The target is a glycosyltransferase family 2 protein from Corallococcus carmarthensis.

Here is its sequence: MSNPTPKRPRVSVVIPAFNVERYLGAALASALGQTVEDVEVVVVDDGSTDGTVAVARGQGDARVRVFENERNQGPARTRNVAIEQARGEWIAILDADDWWKQDRLERLLGNRPANDVP

And here is our starting nanobody, numbered sequentially along the chain: QVQLQESGGGLVQAGGSLRLSCKASGIIFSSVVTTWYRQAPGKERELVALILPNGRTRTVDSVKGRFTISRDNVQNTVYLEMNNLKPEDTAVYYCNALIMKLKEDYWGQGTQVTVSS

Here is the predicted structure of the unmutated complex.
């Protein structure tokens, strides 16, 4: 009998974040509340000066992983950092100032072929 | 014009319970993100709990299991039920309504919660 190995999440929800303390809570709640439960949420903070990091780290959900850039590097690089940290079979990008309906990932996975995401 | 009015705050002994209410006019809570924040003296305002338009809720780790956010769509009112209160929960509690698509939010005036040991 072998020990269980760490599971690869089915989806990594990637959230690049910069000064989004007002919005990030809703984004996180919508990602964590998906009908697809086998997710991780990867937040990369791009050197925020507001309460963004506190919101991200205060969720009390083990599926949330938070990374911080040493300084602001811009949205494109922050997104790429989050993608590099993602461990999921699929990657879905959620803007920190948006939120998803609860079946968003379920519908996306049902409509996509199994391949690399462009 | 949007107005939010909090009520239900007060003085309570540690271990006690309170229910805060936020009643709105000019906005429908089921179409916005509603958040309870709190601010203790000398500290920055912090998110406590939120409810999405679709009814999904989250509470922060420091109050998980003790606080519950809910919404009554008929009365257009959002609640924060607070149980097993601790002195560190002492703060002014604010209701916030956020229209995500417009990036506009509205605040109530706040209600004081004081928890004595």
């Amino acid at each position: 009998m072998s020990n269980p190995t760490p599971k690869r999440p089915r989806v990594s929800v990637v959230i690049p974040a910069f000064n989004v303390e007002r919005y990030l809570g809703a984004a996180l709640a919508s990602a964590l509340g998906q009908t697809v439960e086998d997710v991780e949420v990867v937040v990369v903070d791009d050197g925020s000066t507001d309460g963004t990091v506190a919101v991200a780290r205060g969720q009390g959900d083990a599926r949330v992983r938070v990374f911080e850039n040493e300084r602001n590097q811009g949205p494109a690089r922050t997104r790429n950092v989050a993608i590099e940290q993602a461990r999921g079979e699929w990657i879905a990008i959620l803007d920190a100032d948006d939120w998803w309906k609860q079946d968003r990932l379920e519908r996306l996975l049902g409509n996509r072929p199994a391949n690399d995401v462009p | 014009q949007v107005q939010l009015q909090e009520s239900g705050g007060g003085l309570v002994q540690a271990g006690g319970s309170l229910r805060l209410s936020c009643k709105a006019s000019g906005i429908i809570f089921s179409s916005v993100v509603t958040t309870w924040y709190r601010q203790a003296p000398g500290k920055e305002r912090e998110l406590v709990a939120l409810i999405l338009p679709n009814g999904r809720t989250r509470t922060v780790d420091s109050v998980k299991g003790r606080f519950t956010i809910s919404r009554d769509n008929v009365q257009n009112t959002v609640y924060l039920e607070m149980n097993n209160l601790k002195p560190e929960d002492t703060a002014v509690y604010y209701c916030n309504a956020l229209i995500m698509k417009l990036k506009e939010d509205y605040w109530g005036q706040g209600t004081q919660v004081t928890v004595s040991s």

All the structures and binding effects are computed rather than measured, so they may be mistaken.

We begin with two binder edits, serine 31 to glutamate and arginine 56 to valine. Their predicted effect on binding, judged against the starting design, is a large improvement. Position 31, in CDR1, has no stable contact before or after. In CDR2, Arg56 lies against the target's Gly33, whereas Val56 meets its Gln102. A compact, uncharged side chain may suit that spot, although we cannot divide the credit. Both edits go forward in the current lead.

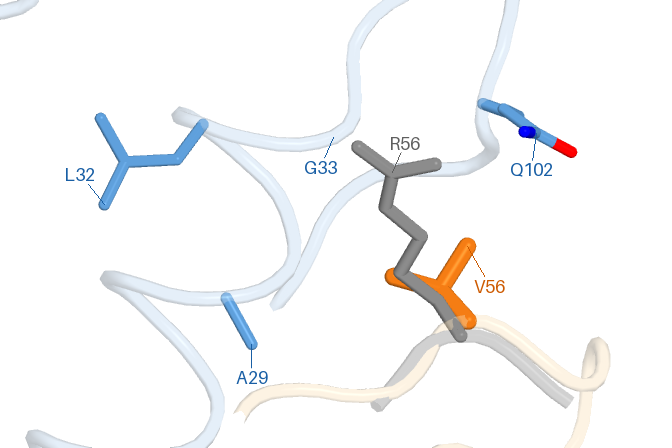
Arginine 56 to valine, with the old side chain gray, the new one orange, and target Ala29, Leu32, Gly33 and Gln102 blue. The close-ups each come from a single predicted structure, whose polar contacts are dashed; a bond that most other predictions lack is treated as absent in the text.

The next round takes lysine 103 to tryptophan, in CDR3. Predicted affinity falls far below that of the current lead. Lys103 rests against the target's Tyr23, forms a salt bridge with its Asp97, and makes a backbone hydrogen bond to its Arg22. With tryptophan, the binder cannot be placed reliably, so we can only suspect that the ring is too bulky.

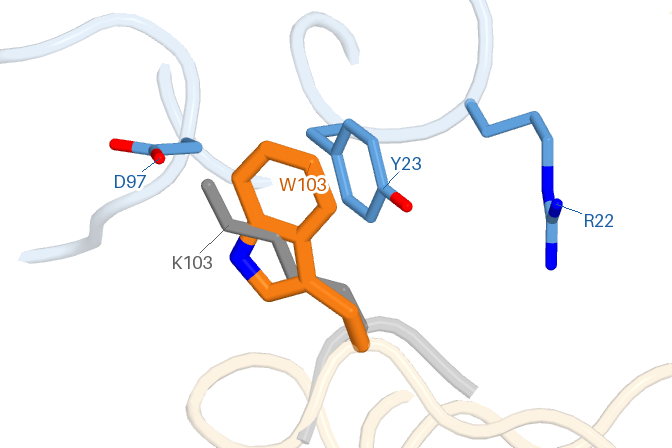
Lysine 103 to tryptophan, beside target Arg22, Tyr23 and Asp97.

Now we try arginine 58 to serine with leucine 98 to phenylalanine. This pair is predicted to disfavor binding. In CDR2, Arg58 touches the target's Ala29 and Leu32 and pairs with its Asp61. Serine keeps Ala29 and hydrogen-bonds to target Gln59, but gives up the others. In CDR3, Phe98 adds target Arg22 to the existing Tyr23 contact, while binder Lys103 stops packing against Asp97. The lost packing may outweigh the gains, and we keep neither edit.

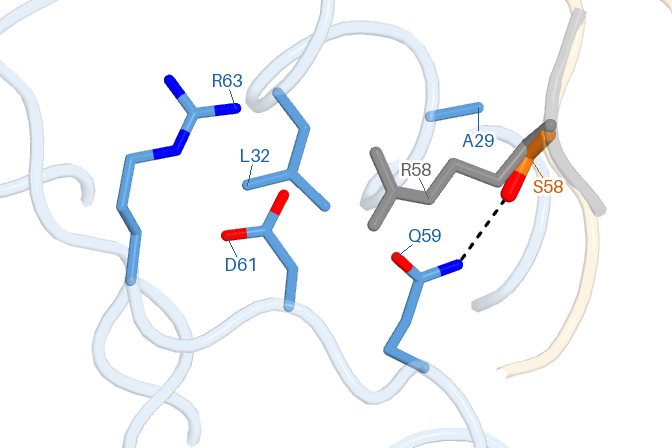
Arginine 58 to serine, with target Ala29, Leu32, Gln59, Asp61 and Arg63.

Next come isoleucine 99 to arginine and leucine 102 to threonine, both in CDR3. Against the current lead, the computed effect on binding is an improvement. Neither position holds a lasting contact before or after, so direct contacts do not explain it. The binder's nearby Met100 does gain the target's Ala26, perhaps because the loop settles differently. Both edits join the current lead.

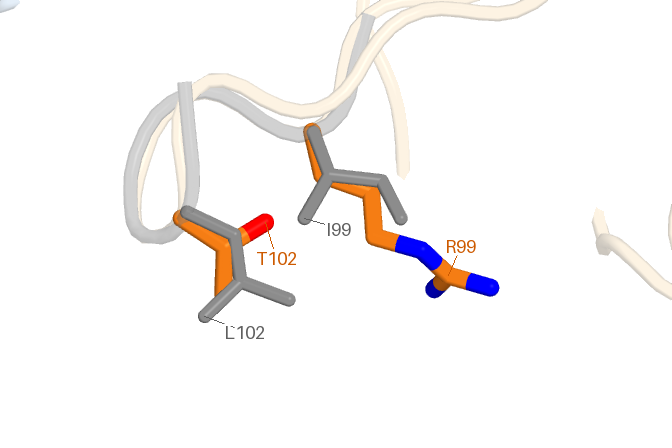
Isoleucine 99 to arginine and leucine 102 to threonine, with no target residue near enough to draw.

We then pair asparagine 54 to tyrosine with aspartate 105 to lysine. Modelled affinity is greatly diminished. In CDR2, Tyr54 keeps the contact with target Trp99 and adds Lys101. In CDR3, a salt bridge to target Arg22 gives way to two neighbouring positive charges, a plausible penalty. The binder's Leu52 also leaves Trp99, and its Lys103 loses the hydrogen bond to Arg22. The current lead stands.

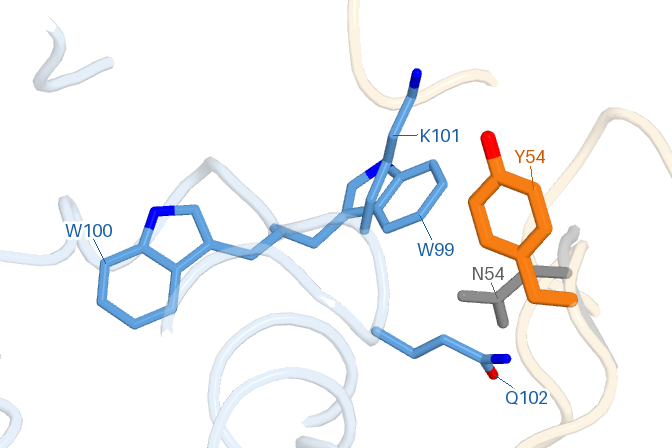
Asparagine 54 to tyrosine, near target Trp99, Trp100, Lys101 and Gln102.

The following round combines valine 33 to threonine with arginine 58 to valine. These edits are expected to disfavor binding strongly. Val33, in CDR1, sits against the target's Ala26, and the similarly sized but more polar threonine does not hold that contact. Val58 trades arginine's partners for target Val55 and Gly58. Meanwhile the binder's Leu52, Pro53 and Asn54 all come away from target Trp99, suggesting that CDR2 is unseated.

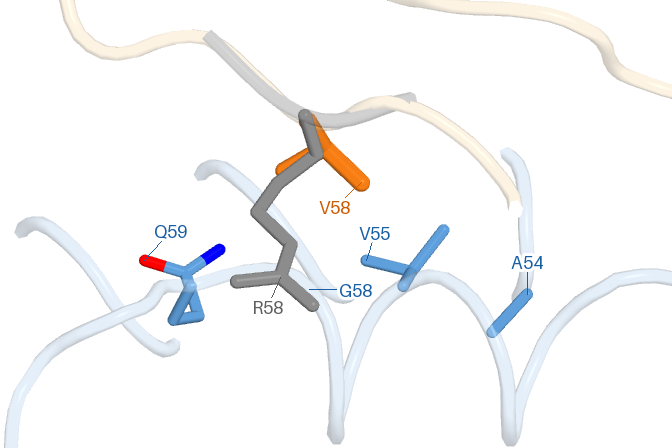
Arginine 58 to valine, with the old binder overlaid on the new pose, near target Ala54, Val55, Gly58 and Gln59.

Now consider leucine 50 to phenylalanine with methionine 100 to valine. The predicted effect is a large reduction in binding. In the current lead, Leu50 of CDR2 lies against target Gly25, and Met100 reaches across target Tyr23, Ala26, Asp97, Asp98 and Trp99. The variant yields no trustworthy arrangement. A ring might crowd the helix, or valine might lack methionine's reach, but we cannot tell which.

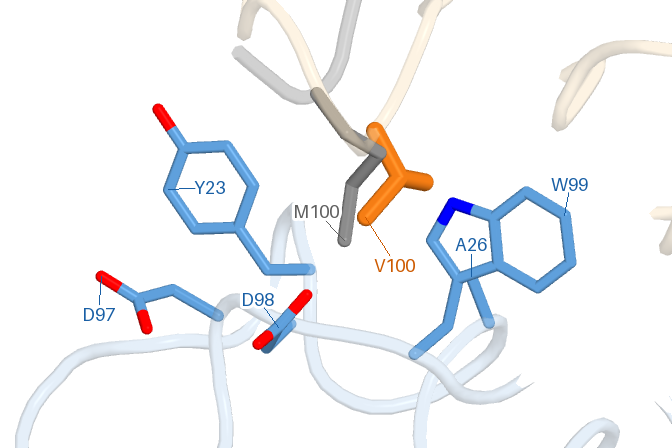
Methionine 100 to valine, among target Tyr23, Ala26, Asp97, Asp98 and Trp99.

Our next pair is proline 53 to lysine and aspartate 105 to histidine. Computed affinity drops sharply from the current lead. Pro53 ordinarily rests on the target's Trp99, and Asp105 pairs with its Arg22. The new pose is too uncertain to read, though losing either a rigid loop residue or a complementary charge could be costly.

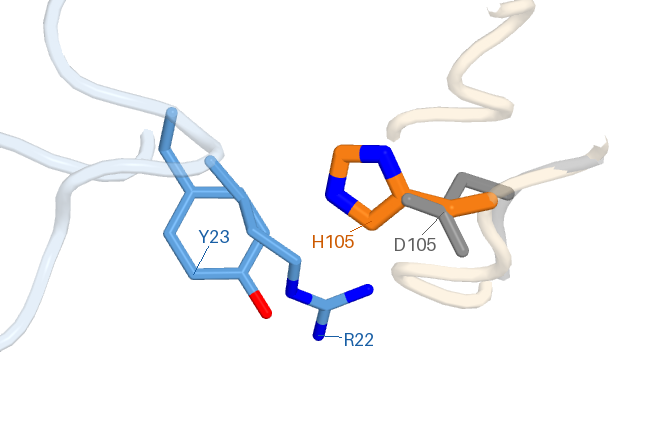
Aspartate 105 to histidine, with the variant overlaid on the earlier pose, beside target Arg22 and Tyr23.

Then comes a single edit, leucine 52 to tyrosine. In the prediction, it heavily disfavors binding. Leu52 bridges the target's helix, at Ala26, Ala29 and Ser30, and its loop residue Trp99. Tyrosine instead lies on Gly25 and Ala26 and hydrogen-bonds to the backbone of Glu21 and Gly25. The pose shifts, and although binder Arg58 gains a salt bridge to Glu21, the binder's Val33, Leu50 and Pro53 lose their packing. The ring seems too large for leucine's niche.

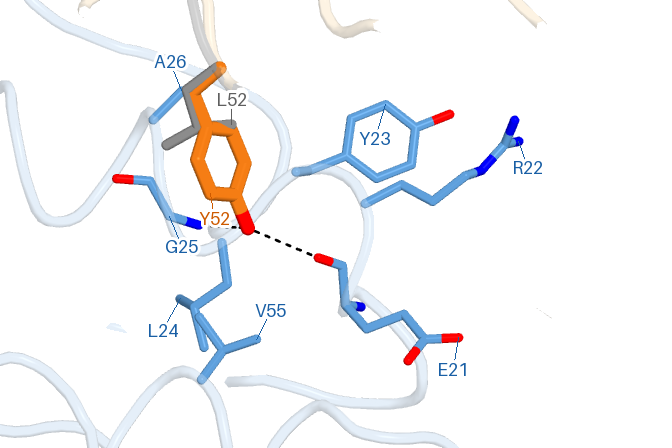
Leucine 52 to tyrosine, with the old binder overlaid on the new pose, near target Glu21, Gly25 and Ala26.

Back in CDR3, we take methionine 100 to phenylalanine and aspartate 105 to phenylalanine. Judged against the current lead, the modelled effect is reduced binding. Phe100 touches the same target residues as methionine. Phe105 leans on target Arg22 but cannot form a salt bridge, and binder Lys103 loses its hydrogen bond there. That points toward position 105, without isolating it.

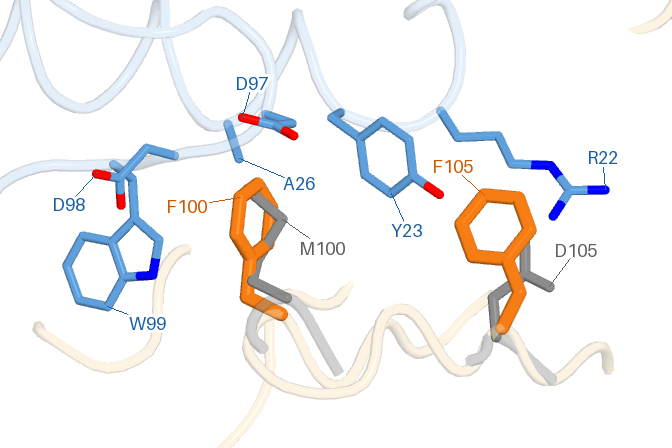
Methionine 100 and aspartate 105, each to phenylalanine, with target Arg22, Tyr23, Ala26, Asp97, Asp98 and Trp99.

This round brings valine 33 to methionine and asparagine 54 to tyrosine. Expected affinity is much lower. The edited positions keep their target partners, Ala26 and Trp99 respectively. The losses lie elsewhere: binder Leu52 leaves Trp99, and binder Met100 leaves target Tyr23 and Asp97. The larger side chains may be propping the surfaces apart.

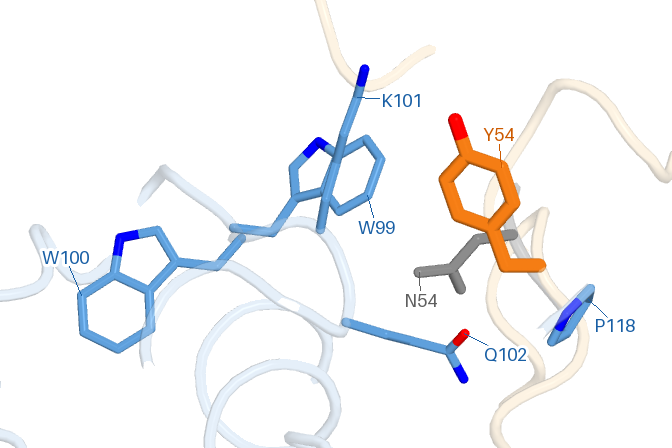
Asparagine 54 to tyrosine, with target Trp99, Trp100, Lys101, Gln102 and Pro118.

We move to arginine 58 to tyrosine and leucine 98 to tyrosine. Together they are predicted to work strongly against binding. Tyr58 contacts target Ala29 and Gln59 without arginine's salt bridge or hydrogen bond, and Tyr98 stays on target Tyr23. Some packing appears elsewhere, but the binder's Leu52, Lys64 and Met100 lose the target's Ala29, Gly60 and Ala26, respectively. Making room for the rings may disturb their neighbours.

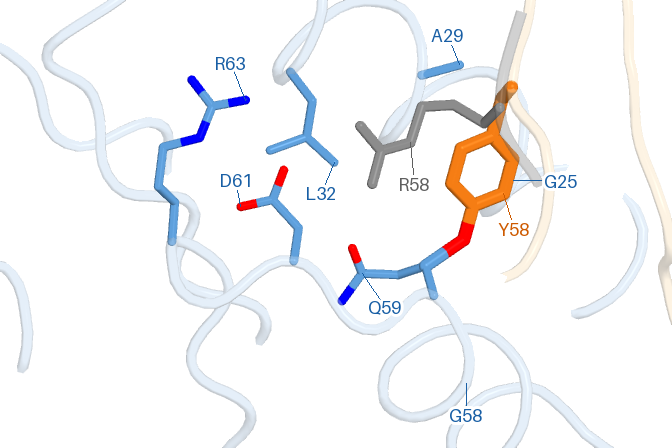
Arginine 58 to tyrosine, near target Ala29, Leu32, Gln59 and Asp61.

Next are leucine 50 to methionine and valine 56 to isoleucine. Their computed effect on binding is a large reduction. Both actually gain partners: Met50 adds target Ala26, and Ile56 adds target Ala29 and Gly33. Yet binder Leu52 again parts from target Trp99. Extra contacts, it appears, need not make up for disturbing an existing fit.

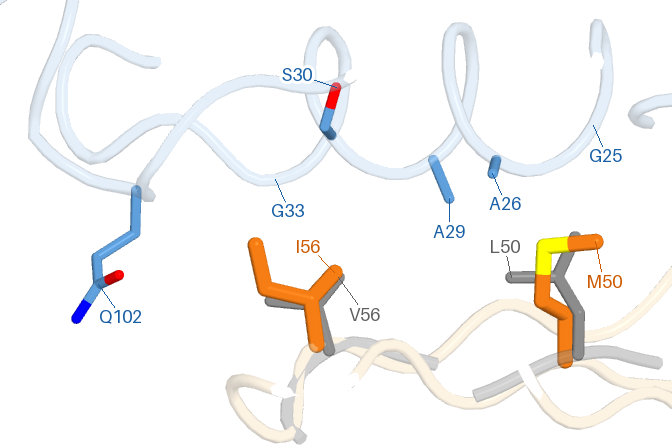
Valine 56 to isoleucine and leucine 50 to methionine, with target Gly25, Ala26, Ala29, Gly33 and Gln102.

Now we take lysine 103 to aspartate, alone. Predicted affinity is diminished relative to the current lead. Asp103 forms a salt bridge with target Arg22 and a hydrogen bond with Tyr23, but no longer meets Asp97, and binder Met100 loses target Trp99. Reversing the charge may draw CDR3 away from the target's acidic loop.

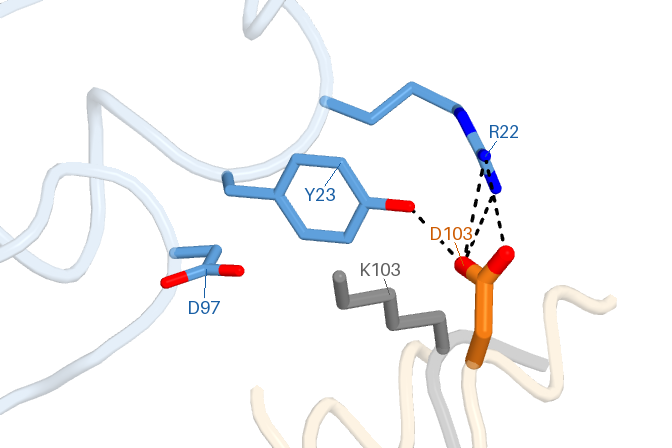
Lysine 103 to aspartate, beside target Arg22, Tyr23 and Asp97.

Another round pairs leucine 52 to phenylalanine with leucine 98 to phenylalanine. As modelled, this strongly disfavors binding. Leu52 normally nestles between the target's helix and Trp99, and Leu98 rests on its Tyr23. No dependable pose emerges for the variant. The result fits what tyrosine does at position 52, although the edit at 98 may contribute.

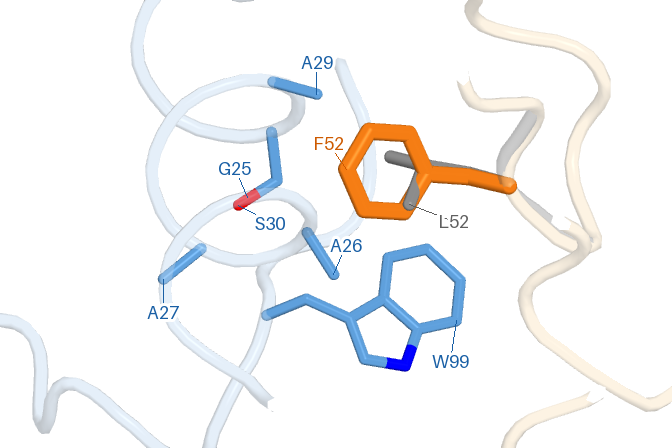
Leucine 52 to phenylalanine, with the variant overlaid on the earlier pose, near target Ala26, Ala29, Ser30 and Trp99.

We turn to arginine 58 to leucine. Its predicted effect on binding, judged against the current lead, is an improvement. Arginine pairs with target Asp61 and hydrogen-bonds to the backbone of Gln59, but also sits near the target's positive Arg63. Leucine instead packs against target Leu28, Ala29 and Gln59. Binder Leu50 gains target Ala26 and binder Val60 gains target Gly58, while binder Lys64 loses its bond to Gly60. Snug nonpolar packing and relief from repulsion probably outweigh the lost polar contacts. This edit goes forward.

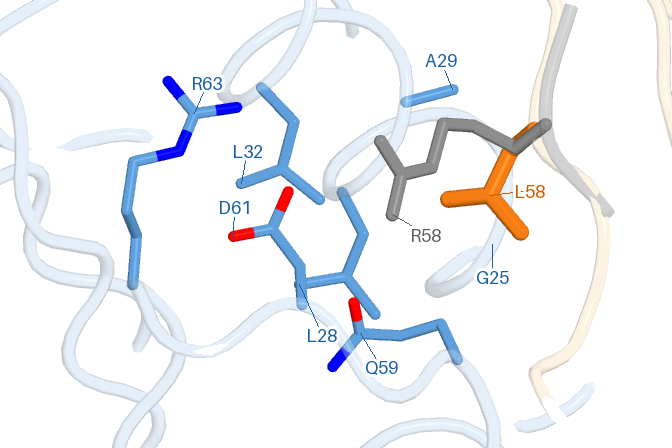
Arginine 58 to leucine, among target Leu28, Ala29, Leu32, Gln59, Asp61 and Arg63.

From there we try lysine 103 to glycine. Computed affinity stays about where it is. Glycine gives up the packing on target Tyr23 and Asp97, along with the salt bridge, but retains the backbone hydrogen bond to Arg22. So the lysine side chain looks dispensable, and the trouble with tryptophan and aspartate probably comes from what they introduce. The current lead keeps its lysine.

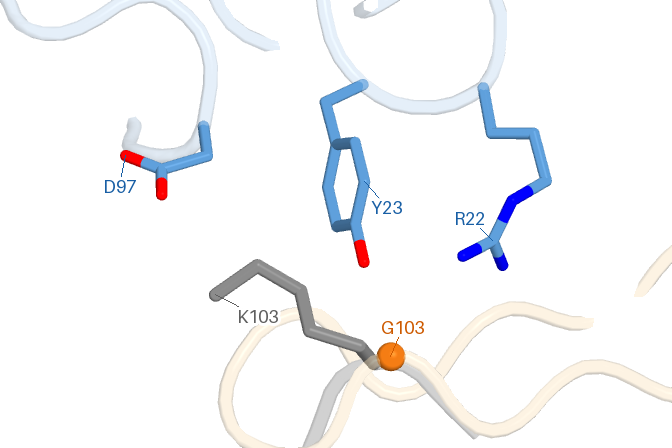
Lysine 103 to glycine, beside target Arg22, Tyr23 and Asp97.

Now we combine leucine 50 to methionine with asparagine 54 to methionine. The pair is expected to disfavor binding. Met50 keeps target Gly25 and Ala26, while Met54 extends beyond target Trp99 to Lys101 and Gln102. Binder Val56 gains target Ala29, but Leu52 once more loses Trp99, which may be the greater cost. Neither edit is kept.

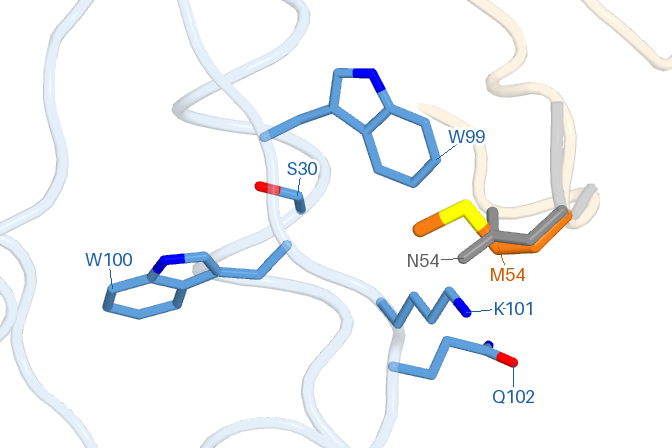
Asparagine 54 to methionine, near target Ser30, Trp99, Lys101 and Gln102.

That leaves the current lead as our best design, with a confidently modelled interface and far better predicted binding than the start. It carries serine 31 to glutamate, arginine 56 to valine, arginine 58 to leucine, isoleucine 99 to arginine and leucine 102 to threonine.

Here is its sequence: QVQLQESGGGLVQAGGSLRLSCKASGIIFSEVVTTWYRQAPGKERELVALILPNGVTLTVDSVKGRFTISRDNVQNTVYLEMNNLKPEDTAVYYCNALRMKTKEDYWGQGTQVTVSS

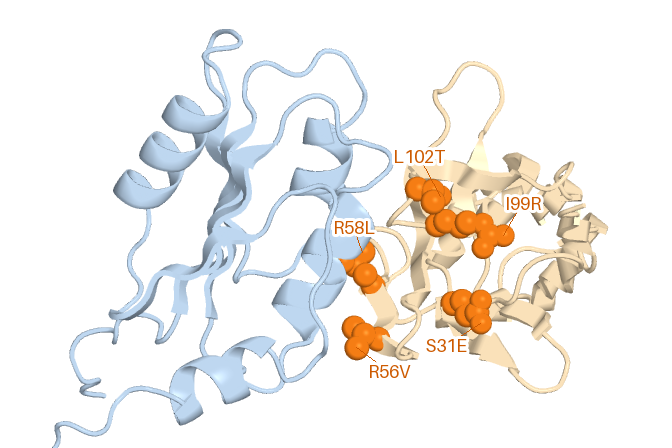
The whole final complex, with the target pale blue, the binder pale orange, and side chains that differ from the start as orange spheres.

So what does this target want? The predictions favor modestly sized aliphatic side chains against its helix from Gly25 to Ser30, supplied by the binder's Val33, Leu50, Leu52 and Leu58, with Val56 nearby on target Gln102. Single edits support leucine most directly at 52 and 58. The binder's Leu52, Pro53 and Asn54 gather on target Trp99, and every variant that separates Leu52 from that ring has weaker predicted binding.

In CDR3, the favored designs put Leu98 on target Tyr23, a flexible Met100 between that tyrosine and Trp99, and a negative Asp105 opposite target Arg22, though these positions are edited only in pairs. Binder position 103 accepts lysine or glycine, both of which keep the backbone bond to Arg22.

What the predictions discourage is tryptophan or aspartate at 103, an aromatic ring at 52, and extra bulk nearby that buys new contacts at the expense of the fit around the target's Trp99.